Side-chain changes in a nanobody directed at an N-terminal domain-containing protein

A histidine, set in a helix between a glutamate and two aromatic residues, was the most distinctive residue of the site examined here. It belonged to an N-terminal domain-containing protein, of which the target sequence may represent a single domain. Nothing was assayed, and all structures and effects on binding were computed.

The target sequence was: METQTTEHKELTKREELRELSKIAKMFQNTSCAEMTINEILIEHFYKSEEHKEFKTLHDWNKEGFKVNKGEKAFLIWGKPKKNQKNENPDKQEPEDETEFYPICFLFSNAQVTKK

The starting nanobody (VHH) was: QVQLVESGGGLVQAGGSLRLSCAASGFTVSDYYMGWYRQAPGKQRELVAAITIGGDTAYADFVKGRFTISRGNAKNTVYLQMNSLSVEDTAVYYCATRIYSDRDTGSRRYWGQGTQVTVSS

The predicted pose of the binder on its target:
């Protein structure tokens, strides 16, 4: 028996986020029932001693910071467009609520520099 | 360099207990999500238990309260206490972490070499 799996090739951003979201769903079903998937991703997967505060590039820029070159974003699910709250019932994703949600890109306090 | 080394597996009779250890180097276990997985022959690797940075835990349904994940910060080690073992728990057990924000990739999953647990009736 192999002692390890084959190394993953590069996942797409959406595939990565979906994989993490499956694990986050386990926590939501047990100890984090009152948290959204995005909250679990931030609080339990992305936060660390170094990465404590997460904002979009736009929000960092508004506060006078720029994202350093070469930094990779942390991924969460974005909100669907305005007036898509009532998704018509004919548009069902298979199984989950994995209907189309855009990806939102966050950067941490460790990835920015004051302008 | 990130390294994970599992130990504590072995042969045990049904109803018995084992405590698995996952010694980590190259990172601090309390700074990252840590998980235990298992793989029985001919089956896919499956999540058994996970612990977050904040100490919250989650378990697969088949655990049914028999296993406990924990970590010892002084030894930079993650544990899996397994009680009331049955034949269906026979598998190679792996610890894993996922370290995010590597410049080369989005996230990278690291695995140990595994430790064999064999439960006899």
């Amino acid at each position: 028996m192999e002692t390890q799996t084959t190394e993953h090739k590069e996942l797409t951003k959406r595939e990565e986020l979906r994989e993490l979201s499956k694990i986050a769903k386990m926590f939501q079903n047990t100890s984090c029932a009152e948290m959204t998937i995005n909250e679990i991703l931030i609080e339990h997967f992305y936060k660390s001693e170094e990465h404590k505060e997460f904002k979009t590039l736009h929000d960092w820029n508004k506060e006078g910071f720029k994202v350093n070159k070469g930094e990779k974003a942390f991924l969460i699910w974005g909100k669907p467009k305005k007036n898509q709250k009532n998704e018509n019932p004919d548009k069902q994703e298979p199984e989950d609520e994995t209907e189309f949600y855009p990806i939102c890109f966050l950067f941490s306090n460790a990835q920015v520099t004051k302008k | 360099q990130v390294q994970l080394v599992e130990s504590g597996g072995g042969l045990v009779q049904a109803g018995g207990s084992l405590r698995l250890s996952c010694a980590a180097s190259g990172f601090t276990v309390s700074d990252y999500y840590m998980g235990w997985y298992r793989q029985a022959p001919g089956k896919q690797r499956e999540l058994v238990a996970a612990i977050t940075i904040g100490g919250d835990t989650a378990y697969a349904d088949f655990v049914k309260g028999r296993f406990t994940i924990s970590r010892g910060n002084a030894k930079n080690t993650v544990y899996l206490q397994m009680n009331s073992l049955s034949v269906e728990d026979t598998a190679v057990y792996y610890c894993a972490t996922r370290i995010y924000s590597d410049r080369d990739t989005g996230s990278r999953r690291y695995w140990g070499q595994g430790t064999q647990v064999t439960v006899s009736s």

Residues were numbered sequentially along each chain, without an antibody numbering scheme. Each mutant was made from the best binder so far, the incumbent, and compared with it.

The first mutant carried I53V in CDR2. The starting design had no reliable pose, so the partners of I53 were unknown. Our calculations indicated that the change was neutral toward complex formation. The pose remained unresolved, and isoleucine was kept.

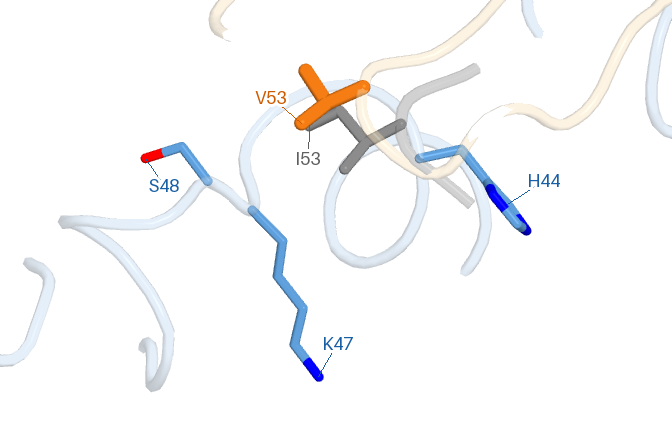
Binder change I53V is shown with the old side chain in gray, the new one in orange and target residues H44, K47 and S48 in blue. Here and below, any dashes link polar atoms that lie close in one sampled model; the description keeps to bonds found in a majority of the models.

D31K reversed a charge in CDR1, and S107E added one in CDR3, again at positions without assignable contacts. The pair left an equally good predicted binder, still lacking a settled pose, and was not kept.

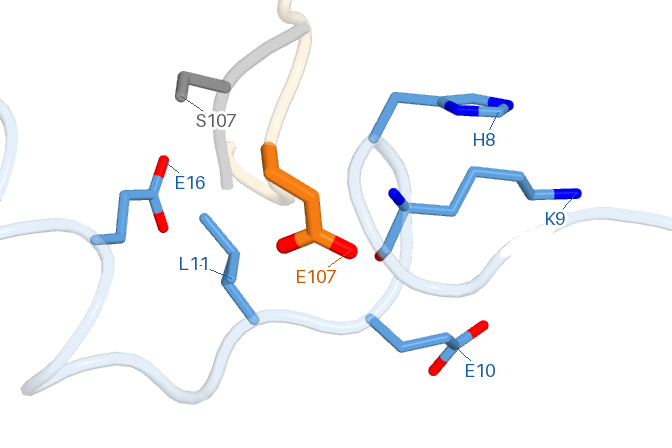
S107E is shown with target residues H8, K9, E10, L11 and E16.

Y33R in CDR1 and Y100T in CDR3 replaced two tyrosines whose partners were undefined. The mutant was predicted to bind less readily and was discarded. Lost aromatic surface may have mattered, but no dependable pose supported an explanation.

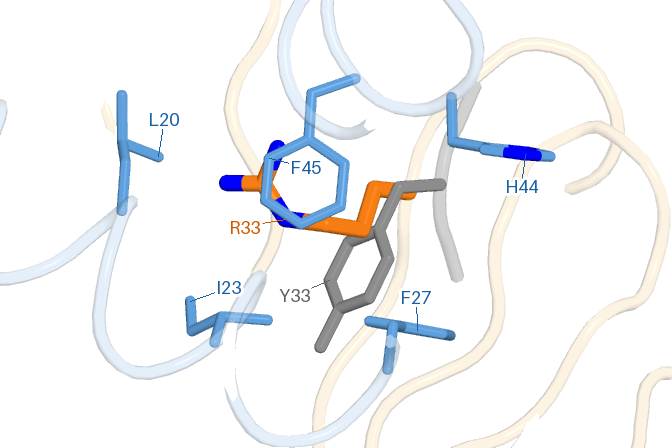
Y33R is shown with target residues L20, I23, F27, H44 and F45.

S107R replaced a CDR3 serine with no known partner. After this change, the modelled binder held the target more tightly than the incumbent and replaced it. R107 lay against target E16 and hydrogen-bonded to the backbone of target A73. Its reach and positive charge probably suited this acidic spot, where glutamate, tried alongside D31K, had brought no gain.

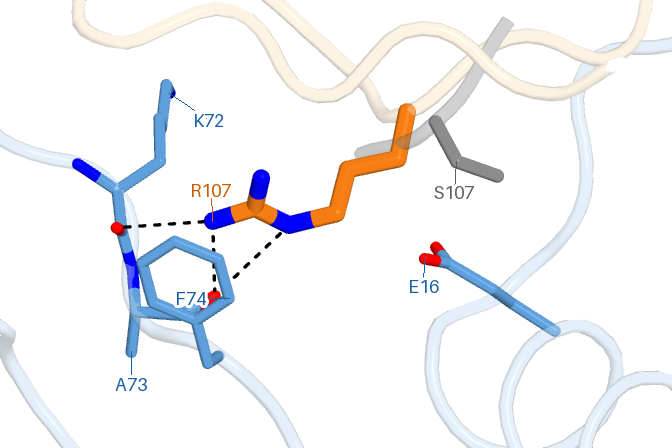
S107R is shown with target residues E16, K72, A73 and F74.

A50W, T57I and Y59M altered CDR2, where A50 rested on target F27, T57 grazed target F27, T30 and S31, and Y59 brushed target M26. The computed verdict was a loss, and the incumbent stayed. The pose became uncertain. Tryptophan may have crowded the helix, although its effect was not isolated.

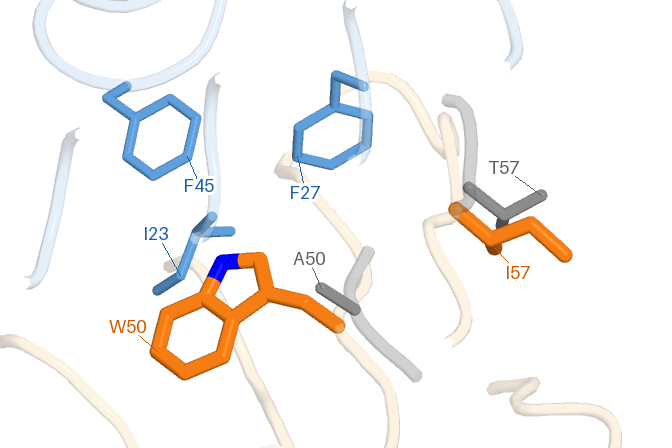
A50W and T57I are shown with target residues I23, F27 and F45.

A58V in CDR2 was combined with G106S and R108Y in CDR3. A58 had contacted target M26 and F27, G106 had no steady partner, and R108 had formed salt bridges with target E7 and E10. Our calculations indicated that the changes favored complex formation, and all were carried forward. V58 kept the same partners, S106 grazed target K72, and Y108 lay against target H8. Binder I53 gained contact with target F45, while binder L47 left target I23. Aromatic packing may have offset the lost salt bridges, but no single change could be credited.

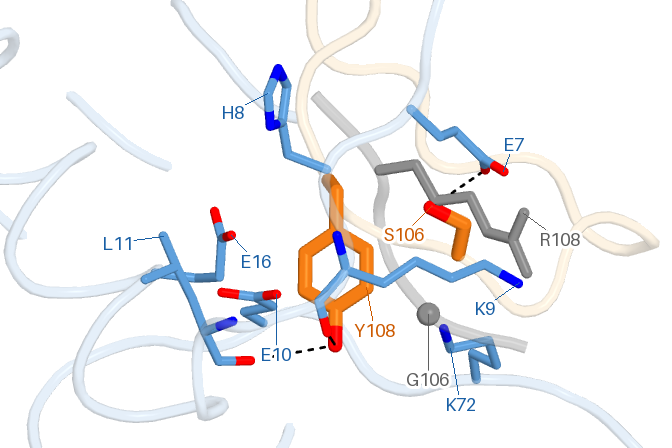
R108Y and G106S are shown with target residues including E7, H8, E10 and K72.

R109M replaced a CDR3 arginine that formed a salt bridge with target E19. It left a weaker predicted binder and was dropped. The mutant could not be placed reliably. Since methionine is long but uncharged, the charge pair was probably what mattered.

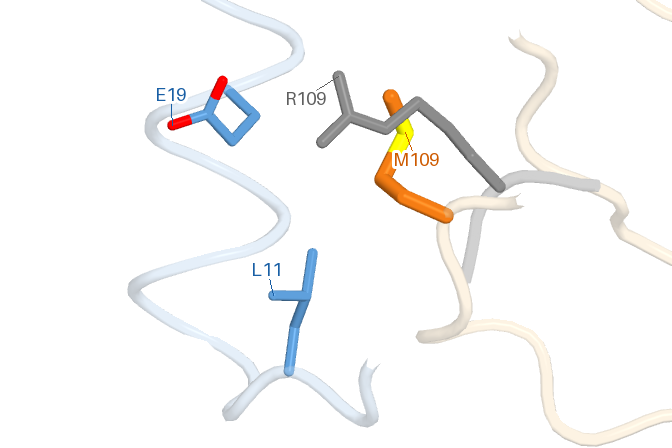
R109M is shown with target residues L11 and E19.

T105Y, R107S and Y108A changed CDR3 residues that had, respectively, brushed target K72, hydrogen-bonded to the target A73 backbone and rested on target H8. The mutant was predicted to bind far less readily and was rejected. No trustworthy pose remained. Shortening two contacting side chains together plausibly deprived the loop of support.

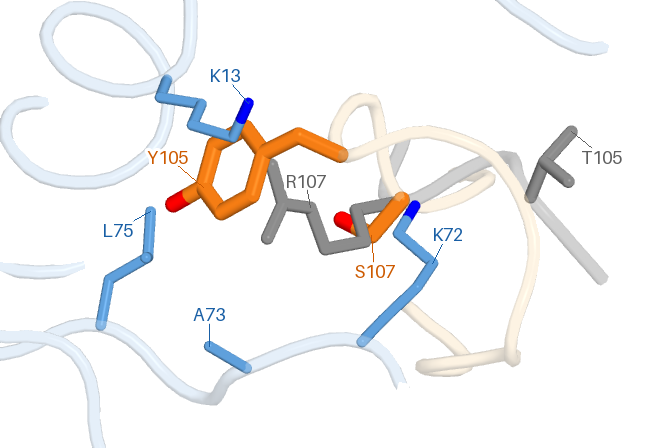
T105Y and R107S are laid onto the earlier design's pose, with target residues K13, K72, A73 and L75.

R98I replaced a CDR3 arginine that formed salt bridges with target E16 and E19. After this change, the modelled binder held on more tightly and became the incumbent. I98 packed against target L11 and E16, suggesting that a compact nonpolar group suited this position despite the nearby acids. Elsewhere, binder D56 met target H44, binder S106 hydrogen-bonded to target E10, and a backbone hydrogen bond from framework L4 moved from target T5 to T6.

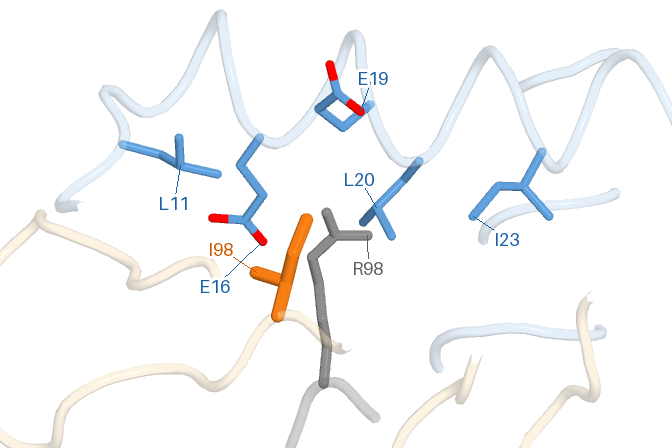
R98I is shown with target residues L11, E16, E19, L20 and I23.

R107S was then tried alone. The arginine had formed a salt bridge with target E16 and hydrogen bonds to the backbones of target L11 and A73. The computed verdict was neutral, and arginine stayed. Serine preserved the backbone pairing with L11 and hydrogen-bonded to target E16 and K72. The arginine that had helped earlier thus seemed dispensable here, perhaps because other contacts now held the loop.

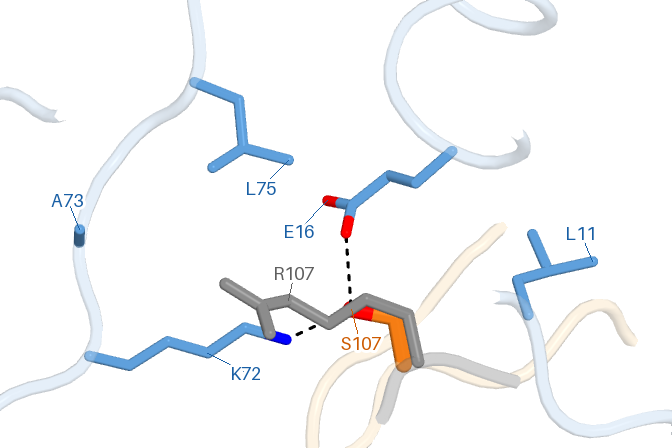
R107S is shown with target residues L11, E16, K72, A73 and L75.

S106N and Y110R altered CDR3, where S106 hydrogen-bonded to target E10 and Y110 lay against target T6 and H8. Our calculations indicated that the pair strongly disfavored complex formation, and it was discarded. N106 still touched E10 and made a backbone hydrogen bond to target K72, but R110 only grazed H8. Binder I98 shifted from target L11 to L20, and binder L4 lost its bond to target T6. Losing the tyrosine ring was a plausible cause, though inseparable from S106N.

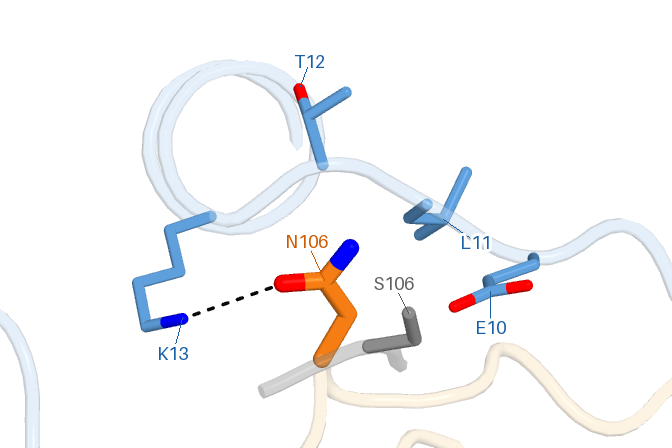
S106N is shown with target residues E10, L11, T12 and K13.

V58A in CDR2 accompanied T105Y in CDR3. V58 had contacted target M26 and F27, while T105 had skimmed target K13. The changes left an equally good predicted binder and were not adopted. A58 retained both partners, and Y105 rested on target K72. Unless the effects cancelled, position 58 accepted either small nonpolar residue. With T105Y and R107S each tolerated, Y108A became the likeliest cause of their earlier joint loss, although the backgrounds differed.

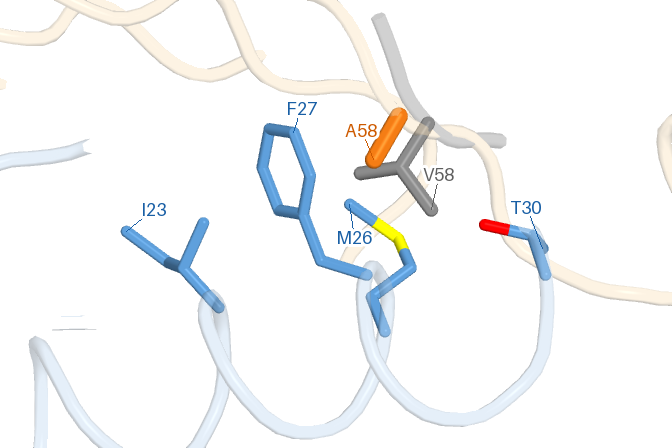
V58A is shown with target residues I23, M26, F27 and T30.

T105D replaced the same threonine at the edge of target K13. The mutant was predicted to bind more readily and became the incumbent. D105 formed a salt bridge with K13, the likely source of the gain. Binder L47 and A50 also met target I23, and binder A60 met target M26, while binder R107 and Y108 lost contacts with target A73 and H8, respectively.

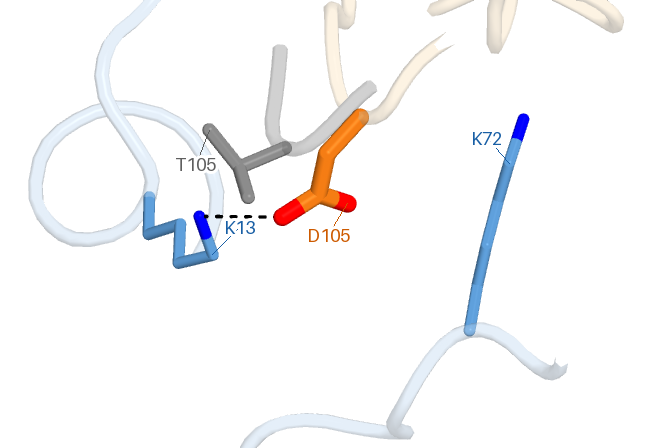
T105D is shown with target residues K13 and K72.

G54S and T57A altered CDR2, where G54 had no lasting contact and T57 lightly touched target F27. After these changes, the modelled binder held on more tightly than the incumbent, and both were kept. S54 engaged target H44 through backbone and side-chain hydrogen bonds, while A57 still only grazed F27. Binder I53 also paired with the H44 backbone and packed against target F45 and Y46. This network pointed to the serine, although the two changes were never separated.

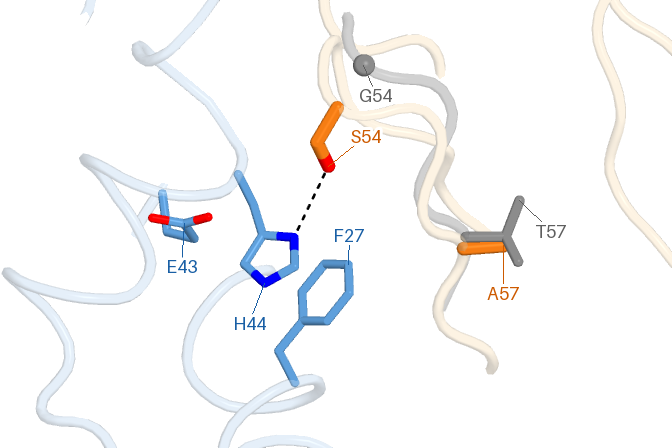
G54S and T57A are shown with target residues F27, E43 and H44.

T52E in CDR2 was paired with S101Y in CDR3. T52 had nestled among target F27, H44 and F45 and bonded to the H44 backbone, while S101 had made a backbone hydrogen bond to target K72. The computed verdict was a large loss, and the incumbent stayed. E52 retained only F27, and binder I53 lost its contacts with H44 and F45, although Y101 reached target E16 and K72. A longer, charged side chain probably fitted the aromatic cluster poorly, but S101Y may have contributed.

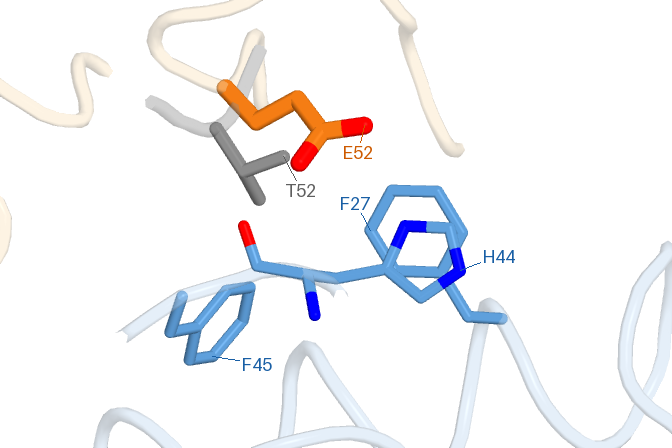
T52E is shown with target residues F27, H44 and F45.

I98S and S106Y changed CDR3, where I98 lay against target L11 and E16 and S106 hydrogen-bonded to target E10. Our calculations indicated that the pair strongly disfavored complex formation, and it was rejected. S98 hydrogen-bonded to E16 but left L11, Y106 touched E10 without a hydrogen bond, and binder S54 lost its backbone pairing with target H44. Lost nonpolar packing, added bulk at position 106, or both could have been responsible.

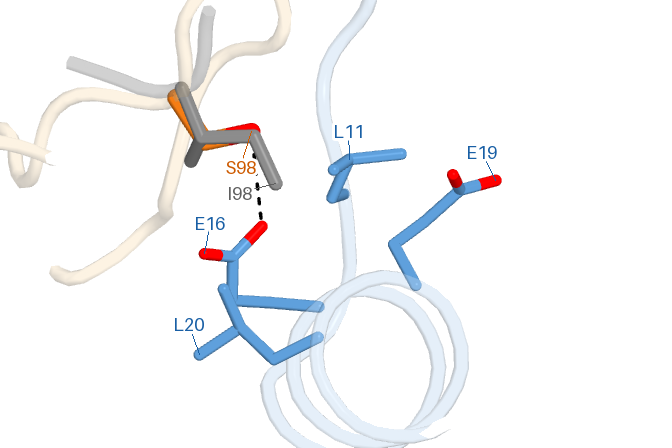
I98S is shown with target residues L11, E16, E19 and L20.

The best design overall carried G54S, T57A, A58V, R98I, T105D, G106S, S107R and R108Y. It had a confidently modelled interface and was predicted to bind far better than the start.

Its sequence was: QVQLVESGGGLVQAGGSLRLSCAASGFTVSDYYMGWYRQAPGKQRELVAAITISGDAVYADFVKGRFTISRGNAKNTVYLQMNSLSVEDTAVYYCATIIYSDRDDSRYRYWGQGTQVTVSS

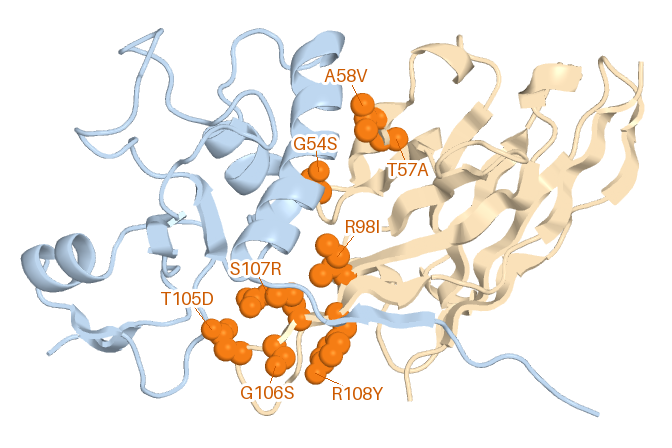
The final complex is shown with the target in pale blue, the binder in pale orange and side chains differing from the start as orange spheres.

Taken together, the predictions favored a binder that engaged two surfaces. Against the target's nonpolar helical face, binder Y33 covered target L20, I23 and F45, and small nonpolar residues at binder positions 50 and 58 met target I23, M26 and F27. Compact hydroxyl-bearing residues at binder positions 52 and 54, flanking I53, hydrogen-bonded to target H44.

On the second surface, binder R107, R109 and W111 paired backbones with target L11, K9 and E7. Here the predictions favored a binder with a nonpolar residue at 98, an acid at 105 facing target K13, serine at 106, tyrosines at 108 and 110, and arginine at 109 facing target E19, while position 107 eventually accepted arginine or serine. They disfavored removing the charge at 109 and, on the weaker evidence of combined changes, removing interface tyrosines, placing serine at 98, or enlarging the residues at 50, 52 and 106.